The target is the PTS glucose/sucrose transporter subunit IIB from Corynebacterium mastitidis.

Target sequence: MSHTKNNRFEETARRVVDALGGPGNLASATHCATRLRFTLRDPEKADMEAAGAAPGVLKTLVAGGQHQVVIGNDVPLAYREVQRIVGTHEGEGAEAGRGTSFTASWP

Starting binder: GAERYLAILEELAQREKEIKAIEDIDEQKEAILDIFIKYGVSSKKLDMMKKAFDLWAKNPKAFYKLYIKNPDYVEPKSAVDVFEILVMIEINQ

Computed backbone of the complex, before any changes:
């Protein structure tokens, strides 16, 4: 199978997932417009200070039963790298695209 | 700075369930704007955010065309999503 290239959030995702106890500790992973959102099997394994130290993370917090990691406009790129890690843990990973910066601006 | 907007993002997360439980979209908008007012966002910026939100609520495609500059965008699904996108515009200036 051909090798696919990680995007600029590869390190971010790796460090965040590791800080949350590894891919096996993620009961679910999703994202909203700005944040990665995780439900953990064992919340006591989470080191949110370590997750917050990952590059590209603006803030971390626990709310609504989720461990949340604020990335900002480029969260889809970070999410693709999270899914790559989770896919490798469960089998073959999904293809990661090149990714471009999500931008938004005032008109 | 960005410090006020990071505080807003935290309060939005802590109150997300409460805010989303508000059925009336204009009331939901006002609850979110009250958070921005609490953290001292200027009236000029509040007016800009109101206009952007009102456009999204009426015509989401027009909101995308005017505010989103990248084809790999995240589609906002809620008022909270819209306001968080606007916060990121402010943080990234």
């Amino acid at each position: 199978m051909s090798h696919t290239k990680n995007n600029r959030f590869e390190e971010t995702a790796r460090r965040v997932v590791d800080a949350l106890g590894g891919p096996g500790n993620l009961a679910s992973a999703t994202h909203c417009a700005t944040r990665l959102r995780f439900t953990l099997r064992d919340p006591e394994k989470a080191d949110m200070e370590a997750a917050g130290a990952a590059p590209g993370v603006l803030k971390t917090l626990v709310a609504g039963g989720q461990h949340q990691v604020v990335i900002g406009n480029d969260v889809p790129l970070a999410y693709r790298e999270v899914q790559r890690i989770v896919g490798t843990h469960e089998g073959e990973g999904a293809e990661a695209g090149r990714g471009t910066s999500f931008t938004a601006s005032w008109p | 700075g960005a410090e006020r907007y990071l505080a807003i993002l935290e309060e939005l997360a802590q109150r997300e369930k409460e805010i989303k439980a508000i059925e009336d979209i204009d009331e939901q908008k006002e609850a979110i704007l009250d958070i921005f007012i609490k953290y001292g966002v200027s009236s000029k910026k509040l007016d800009m955010m109101k206009k952007a939100f009102d456009l999204w609520a009426k015509n989401p495609k027009a909101f995308y065309k005017l505010y989103i500059k990248n084809p790999d965008y995240v589609e906002p699904k809620s008022a909270v999503d819209v306001f968080e996108i606007l916060v990121m515009i402010e943080i990234n200036q």

All structures and binding changes here are computed rather than measured, reflecting how a predictive model judges each variant's interface.

## Candidate 1: E10F

What happens when E10F puts an aromatic ring on the starting binder's first helix?

Prediction: The calculation strongly disfavors it. The ring touches target K59 and L61 but cannot replace the glutamate's salt bridge to K59, and binder L9 and Q14 lose hydrogen bonds to the target. The charge pair probably helps position this helix. The starting binder remains the template, the best design so far.

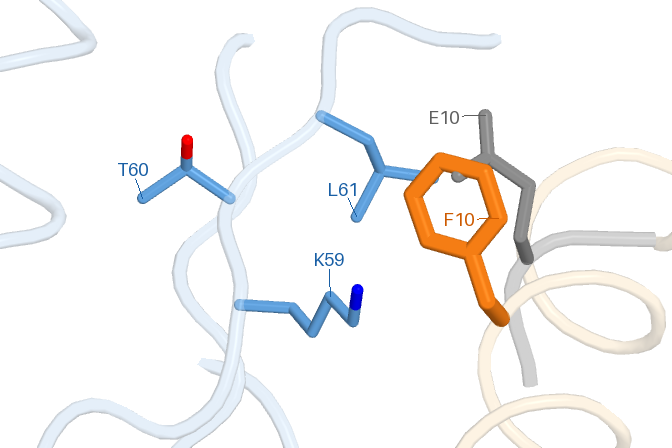
E10F beside target K59, T60 and L61, with the old side chain gray, the new one orange and target residues blue. Here and below, any dashes link polar atoms that lie close in one sampled model; only those that persist from model to model count as bonds in the text.

## Candidate 2: K20E/E23K

Does it matter if K20E/E23K swaps charges between helix 1 and the following loop?

Prediction: Computed binding improves, and both mutations enter the template. Neither position has a steady target contact before or after. Elsewhere, binder L6 gains contact with target L58 while binder M88 loses it, among other changes. The contacts do not explain the gain, and neither mutation can be credited alone.

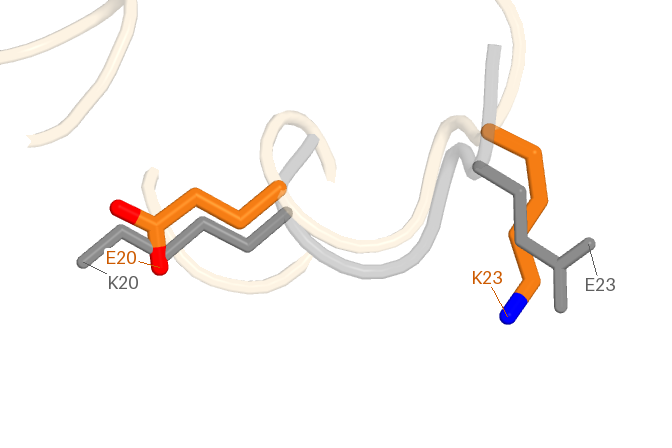
K20E/E23K, with no target residue near enough to draw.

## Candidate 3: L9E/Y67Q

How does L9E/Y67Q fare, making helices 1 and 4 more polar?

Prediction: Modelled binding is reduced, so the pair is dropped. Binder E9 gains a hydrogen bond to target T34 and a salt bridge to R35. However, binder Q67 loses the tyrosine's backbone hydrogen bond to target S105 and its packing against W106 and P107, and the pose shifts. Losses along this target tail may outweigh the new polar contacts.

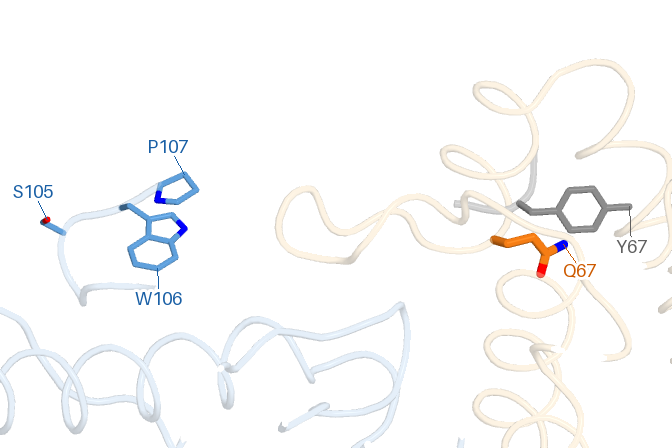
Y67Q with target S105, W106 and P107.

## Candidate 4: N70Q/Y73F

What follows when N70Q/Y73F lengthens an amide and removes a hydroxyl in the loop after helix 4?

Prediction: The pair is disfavored by the calculation, and the template stands. Binder N70 hydrogen-bonds to the backbone of target S101 and T103, whereas Q70 keeps only its contact with target F102. Binder F73 merely grazes that ring, where the tyrosine rests against it. The longer amide may fit poorly, though either mutation could be responsible.

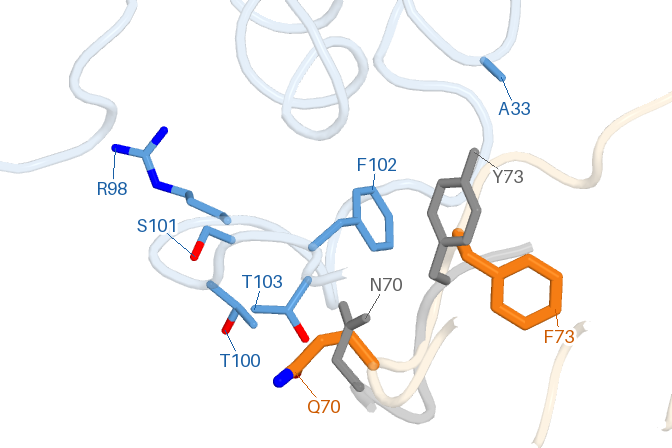
N70Q/Y73F near target T100, S101, F102 and T103.

## Candidate 5: M88S/I89F

Suppose M88S/I89F shrinks one side chain on helix 5 and enlarges its neighbor: what then?

Prediction: Computed binding falls sharply, and neither mutation is kept. Binder M88 spans target T34, G72, N73 and F102, while serine reaches only G72. Binder F89 gives up the isoleucine's contacts with target A104, S105 and W106, and the pose shifts. Hydrophobic shape seems to matter along this face.

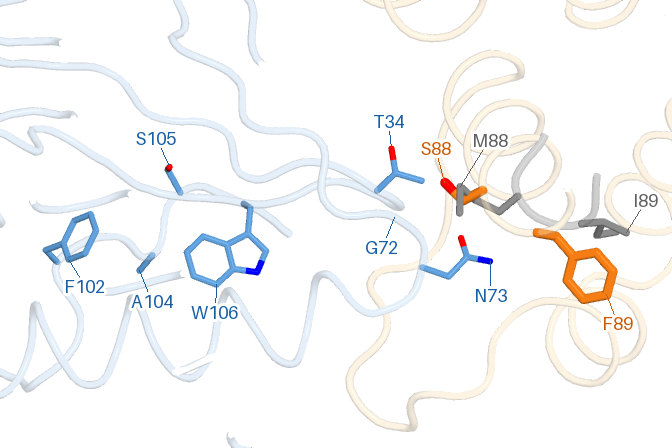
M88S/I89F among target T34, G72, N73, F102 and W106.

## Candidate 6: Q14N/Y73H

What does Q14N/Y73H do, with a shorter amide on helix 1 and a histidine in the loop?

Prediction: It is heavily disfavored by the calculation and set aside. Binder N14 loses the glutamine's hydrogen bond to the backbone of target V62. Binder H73 leaves target F102 to hydrogen-bond with N73 and D74. In the shifted pose, binder M48 and M49 lose target W106, a cost the new bonds apparently cannot repay.

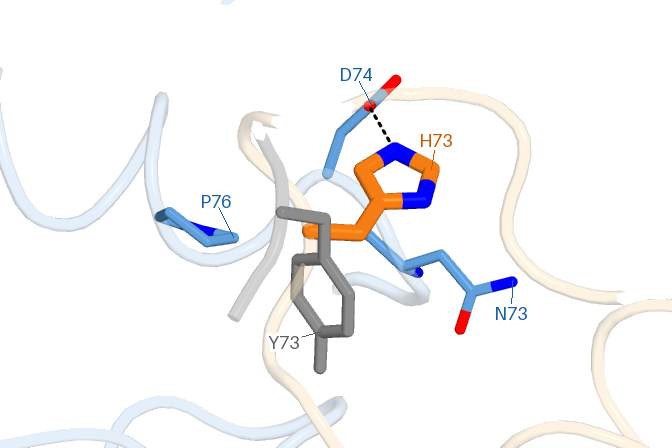
Y73H near target N73, D74 and P76, with the old binder laid onto the new pose.

## Candidate 7: E84D

How does shortening an acid on helix 5 through E84D affect the design?

Prediction: The calculation favors it, and E84D joins the template. Aspartate preserves the hydrogen bond to target T34 and the salt bridge to R35. Other contacts rearrange: binder L9 regains its backbone hydrogen bond to target R35, binder E16 loses its bridge to that arginine, and binder I68 meets target F102. The shorter acid may let the surrounding interface settle better.

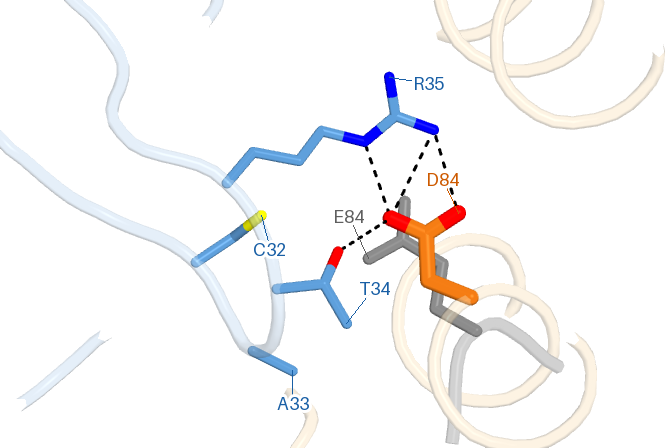
E84D beside target C32, A33, T34 and R35.

## Candidate 8: Q14N/V74P

What if Q14N/V74P combines the shorter amide with a loop proline?

Prediction: Modelled binding is greatly reduced, leaving the template as it is. Binder N14 again lacks the hydrogen bond to target V62, while binder P74 retains the valine's contact with target H31. The missing bond is a plausible cause, but proline's backbone constraint could also contribute.

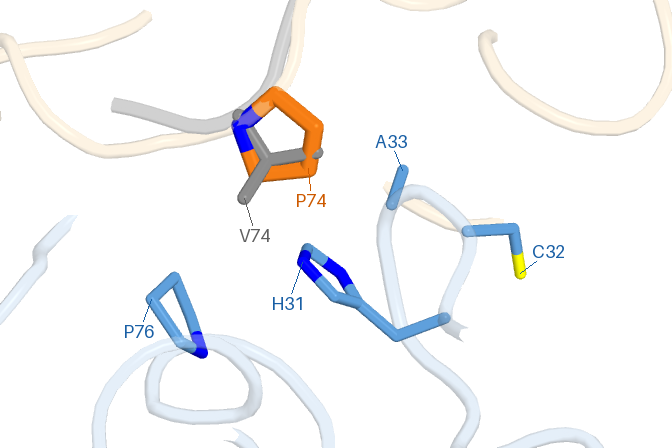
V74P with target H31, C32, A33 and P76.

## Candidate 9: K17A/V74P

Where does K17A/V74P lead, pairing that proline with a trimmed side chain on helix 1?

Prediction: The calculation strongly disfavors the pair, which is discarded. Binder A17 loses the lysine's contact with target G64, and binder Q14 loses target A63. Binder P74 touches target P76 as well as H31. This candidate cannot separate the effects of its mutations.

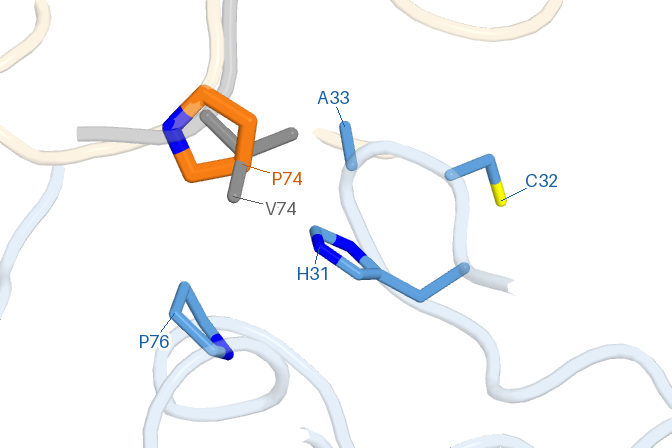
V74P near target H31, A33 and P76.

## Candidate 10: L66F/K69V

What is the effect of L66F/K69V, on and just after helix 4?

Prediction: Computed binding is essentially unchanged, and the template stays. Binder F66 only skims target P107, against which the leucine rests. Binder V69 keeps both the packing and the backbone hydrogen bond with target T103. A bond between backbones needs no particular side chain, which may explain the tolerance.

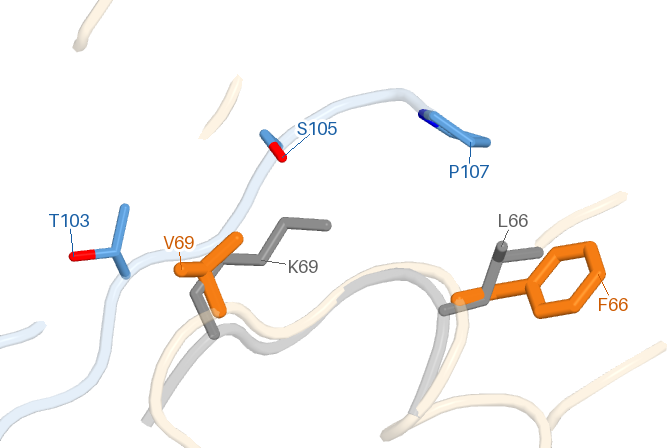
L66F/K69V alongside target T103, S105 and P107.

## Candidate 11: V74P

What does V74P do by itself?

Prediction: Expected binding drops steeply, so valine stays. Binder P74 touches target H31 and P76, but binder N70 loses its hydrogen bond to target S101, and binder Q14 loses target A63. Proline may restrict the loop unfavorably. This mutation alone could account for both earlier losses involving it.

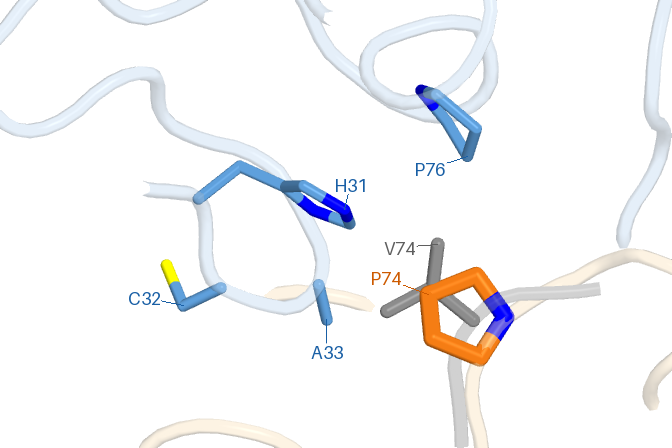
V74P facing target H31, C32, A33 and P76.

## Candidate 12: A7K

Does adding a positive charge to helix 1 with A7K make a difference?

Prediction: The calculation is about neutral, and the mutation is not adopted. Neither side chain makes steady contact with the target, suggesting that this position contributes little to the interface.

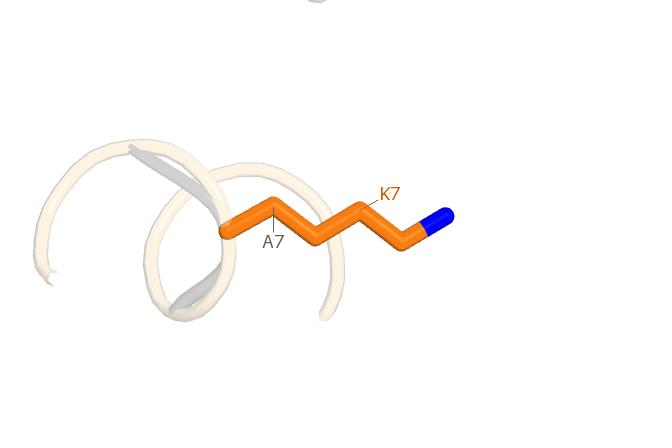
A7K, with no target residue within drawing range.

## Candidate 13: Q14N/V87Q

How does Q14N/V87Q compare, joining the shorter amide to a polar residue on helix 5?

Prediction: Modelled binding is much weaker, and the template holds. Binder position 87 has no steady target contact in either form. Binder N14 again misses the hydrogen bond to target V62, and binder K17 loses target G64. Glutamine's reach probably matters, although Q14N is not isolated here.

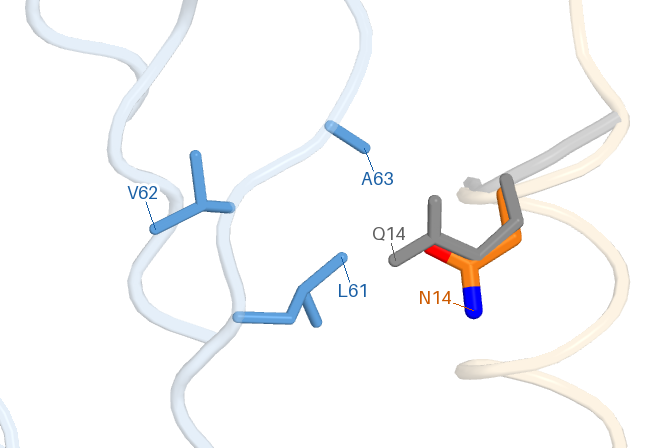
Q14N beside target L61, V62 and A63.

## Candidate 14: E16H/I85L

What comes of E16H/I85L, which replaces an acid on helix 1 and moves a side-chain branch on helix 5?

Prediction: It is strongly disfavored by the calculation and not retained. In the template, binder E16 forms a salt bridge with target R37, and binder I85 lies against target A33. The variant cannot be placed reliably on the target, so its contacts offer no explanation.

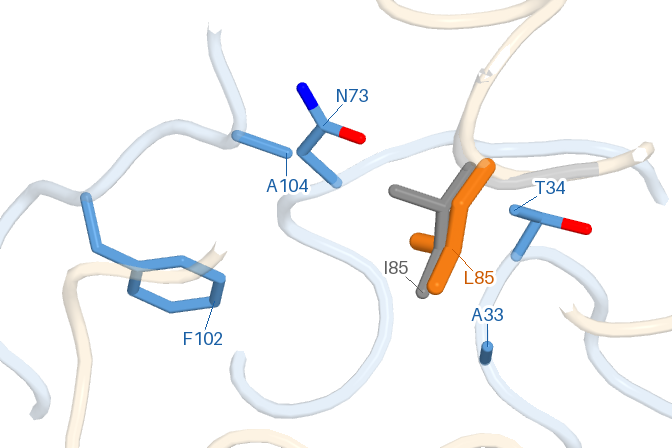
I85L with target A33, T34, N73, F102 and A104.

## Candidate 15: L6R

What happens when L6R introduces arginine early in helix 1?

Prediction: A large reduction in computed binding keeps leucine in place. Binder R6 trades packing against target K59 for a hydrogen bond to the backbone of target L58. Binder I68 and N70 also lose contacts with the target's tail. A positive charge beside target K59 may suit this spot less than a hydrophobic group.

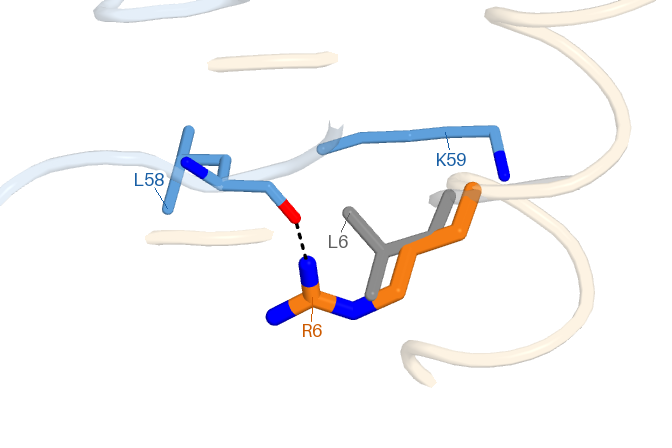
L6R next to target L58 and K59.

## Candidate 16: I91L

How does the design respond to I91L, an exchange of isomers on helix 5?

Prediction: Expected binding is about the same, and isoleucine remains. Binder I91 has no steady target partner, and leucine only brushes target L58, probably too lightly to matter.

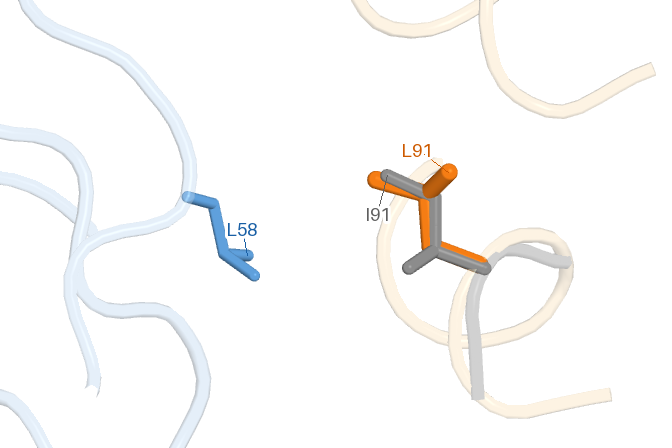
I91L near target L58.

## Candidate 17: A79P

What does a proline early in helix 5, A79P, bring?

Prediction: The calculation shows no clear preference, so the template is kept. Neither residue steadily touches the target. Proline is often tolerated near the start of a helix, which may apply here.

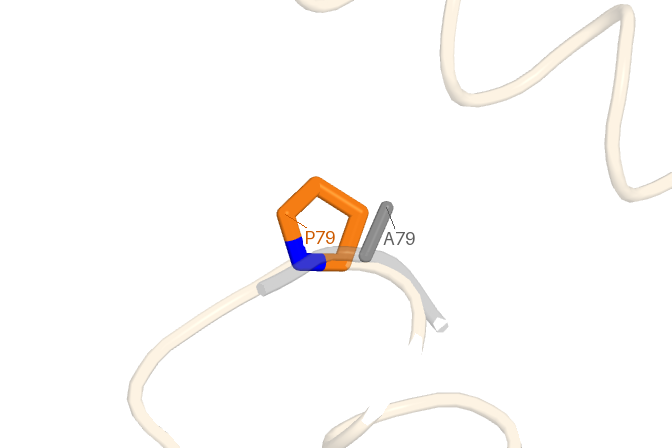
A79P, with no target residue close enough to show.

## What the predictions favor

The best design carries K20E/E23K/E84D. Its predicted binding is greatly improved over the start, and its interface is modelled with confidence.

Final binder: GAERYLAILEELAQREKEIEAIKDIDEQKEAILDIFIKYGVSSKKLDMMKKAFDLWAKNPKAFYKLYIKNPDYVEPKSAVDVFDILVMIEINQ

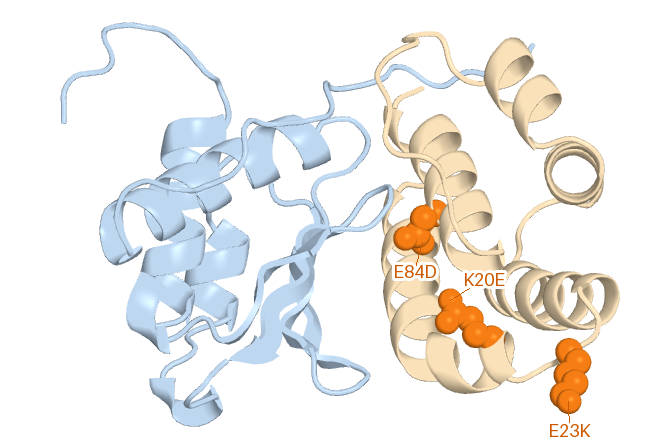
The final complex, with the target pale blue, the binder pale orange and the K20E/E23K/E84D side chains as orange spheres.

On binder helix 1, the predictions favor hydrophobic L6 and acidic E10 against target K59. Paired mutations also suggest keeping acidic E16 for target R37, and an amide as long as Q14 for the backbone of target V62. On helix 5, aspartate is preferred to glutamate at position 84, facing target T34 and R35.

The target's tail appears to want hydrophobic cover and backbone hydrogen bonds. Binder M48, M49, Y67, L86 and I89 surround target W106, binder Y73 meets target F102, and binder Y67, K69 and N70 bond to the tail's backbone. Nearby, the long side chain of binder M88 covers target T34, L58 and G72.

In the binder, the predictions argue against arginine at 6, phenylalanine at 10 and proline at 74, and less directly against asparagine at 14. They also disfavor new polar contacts that come at the expense of packing around target W106.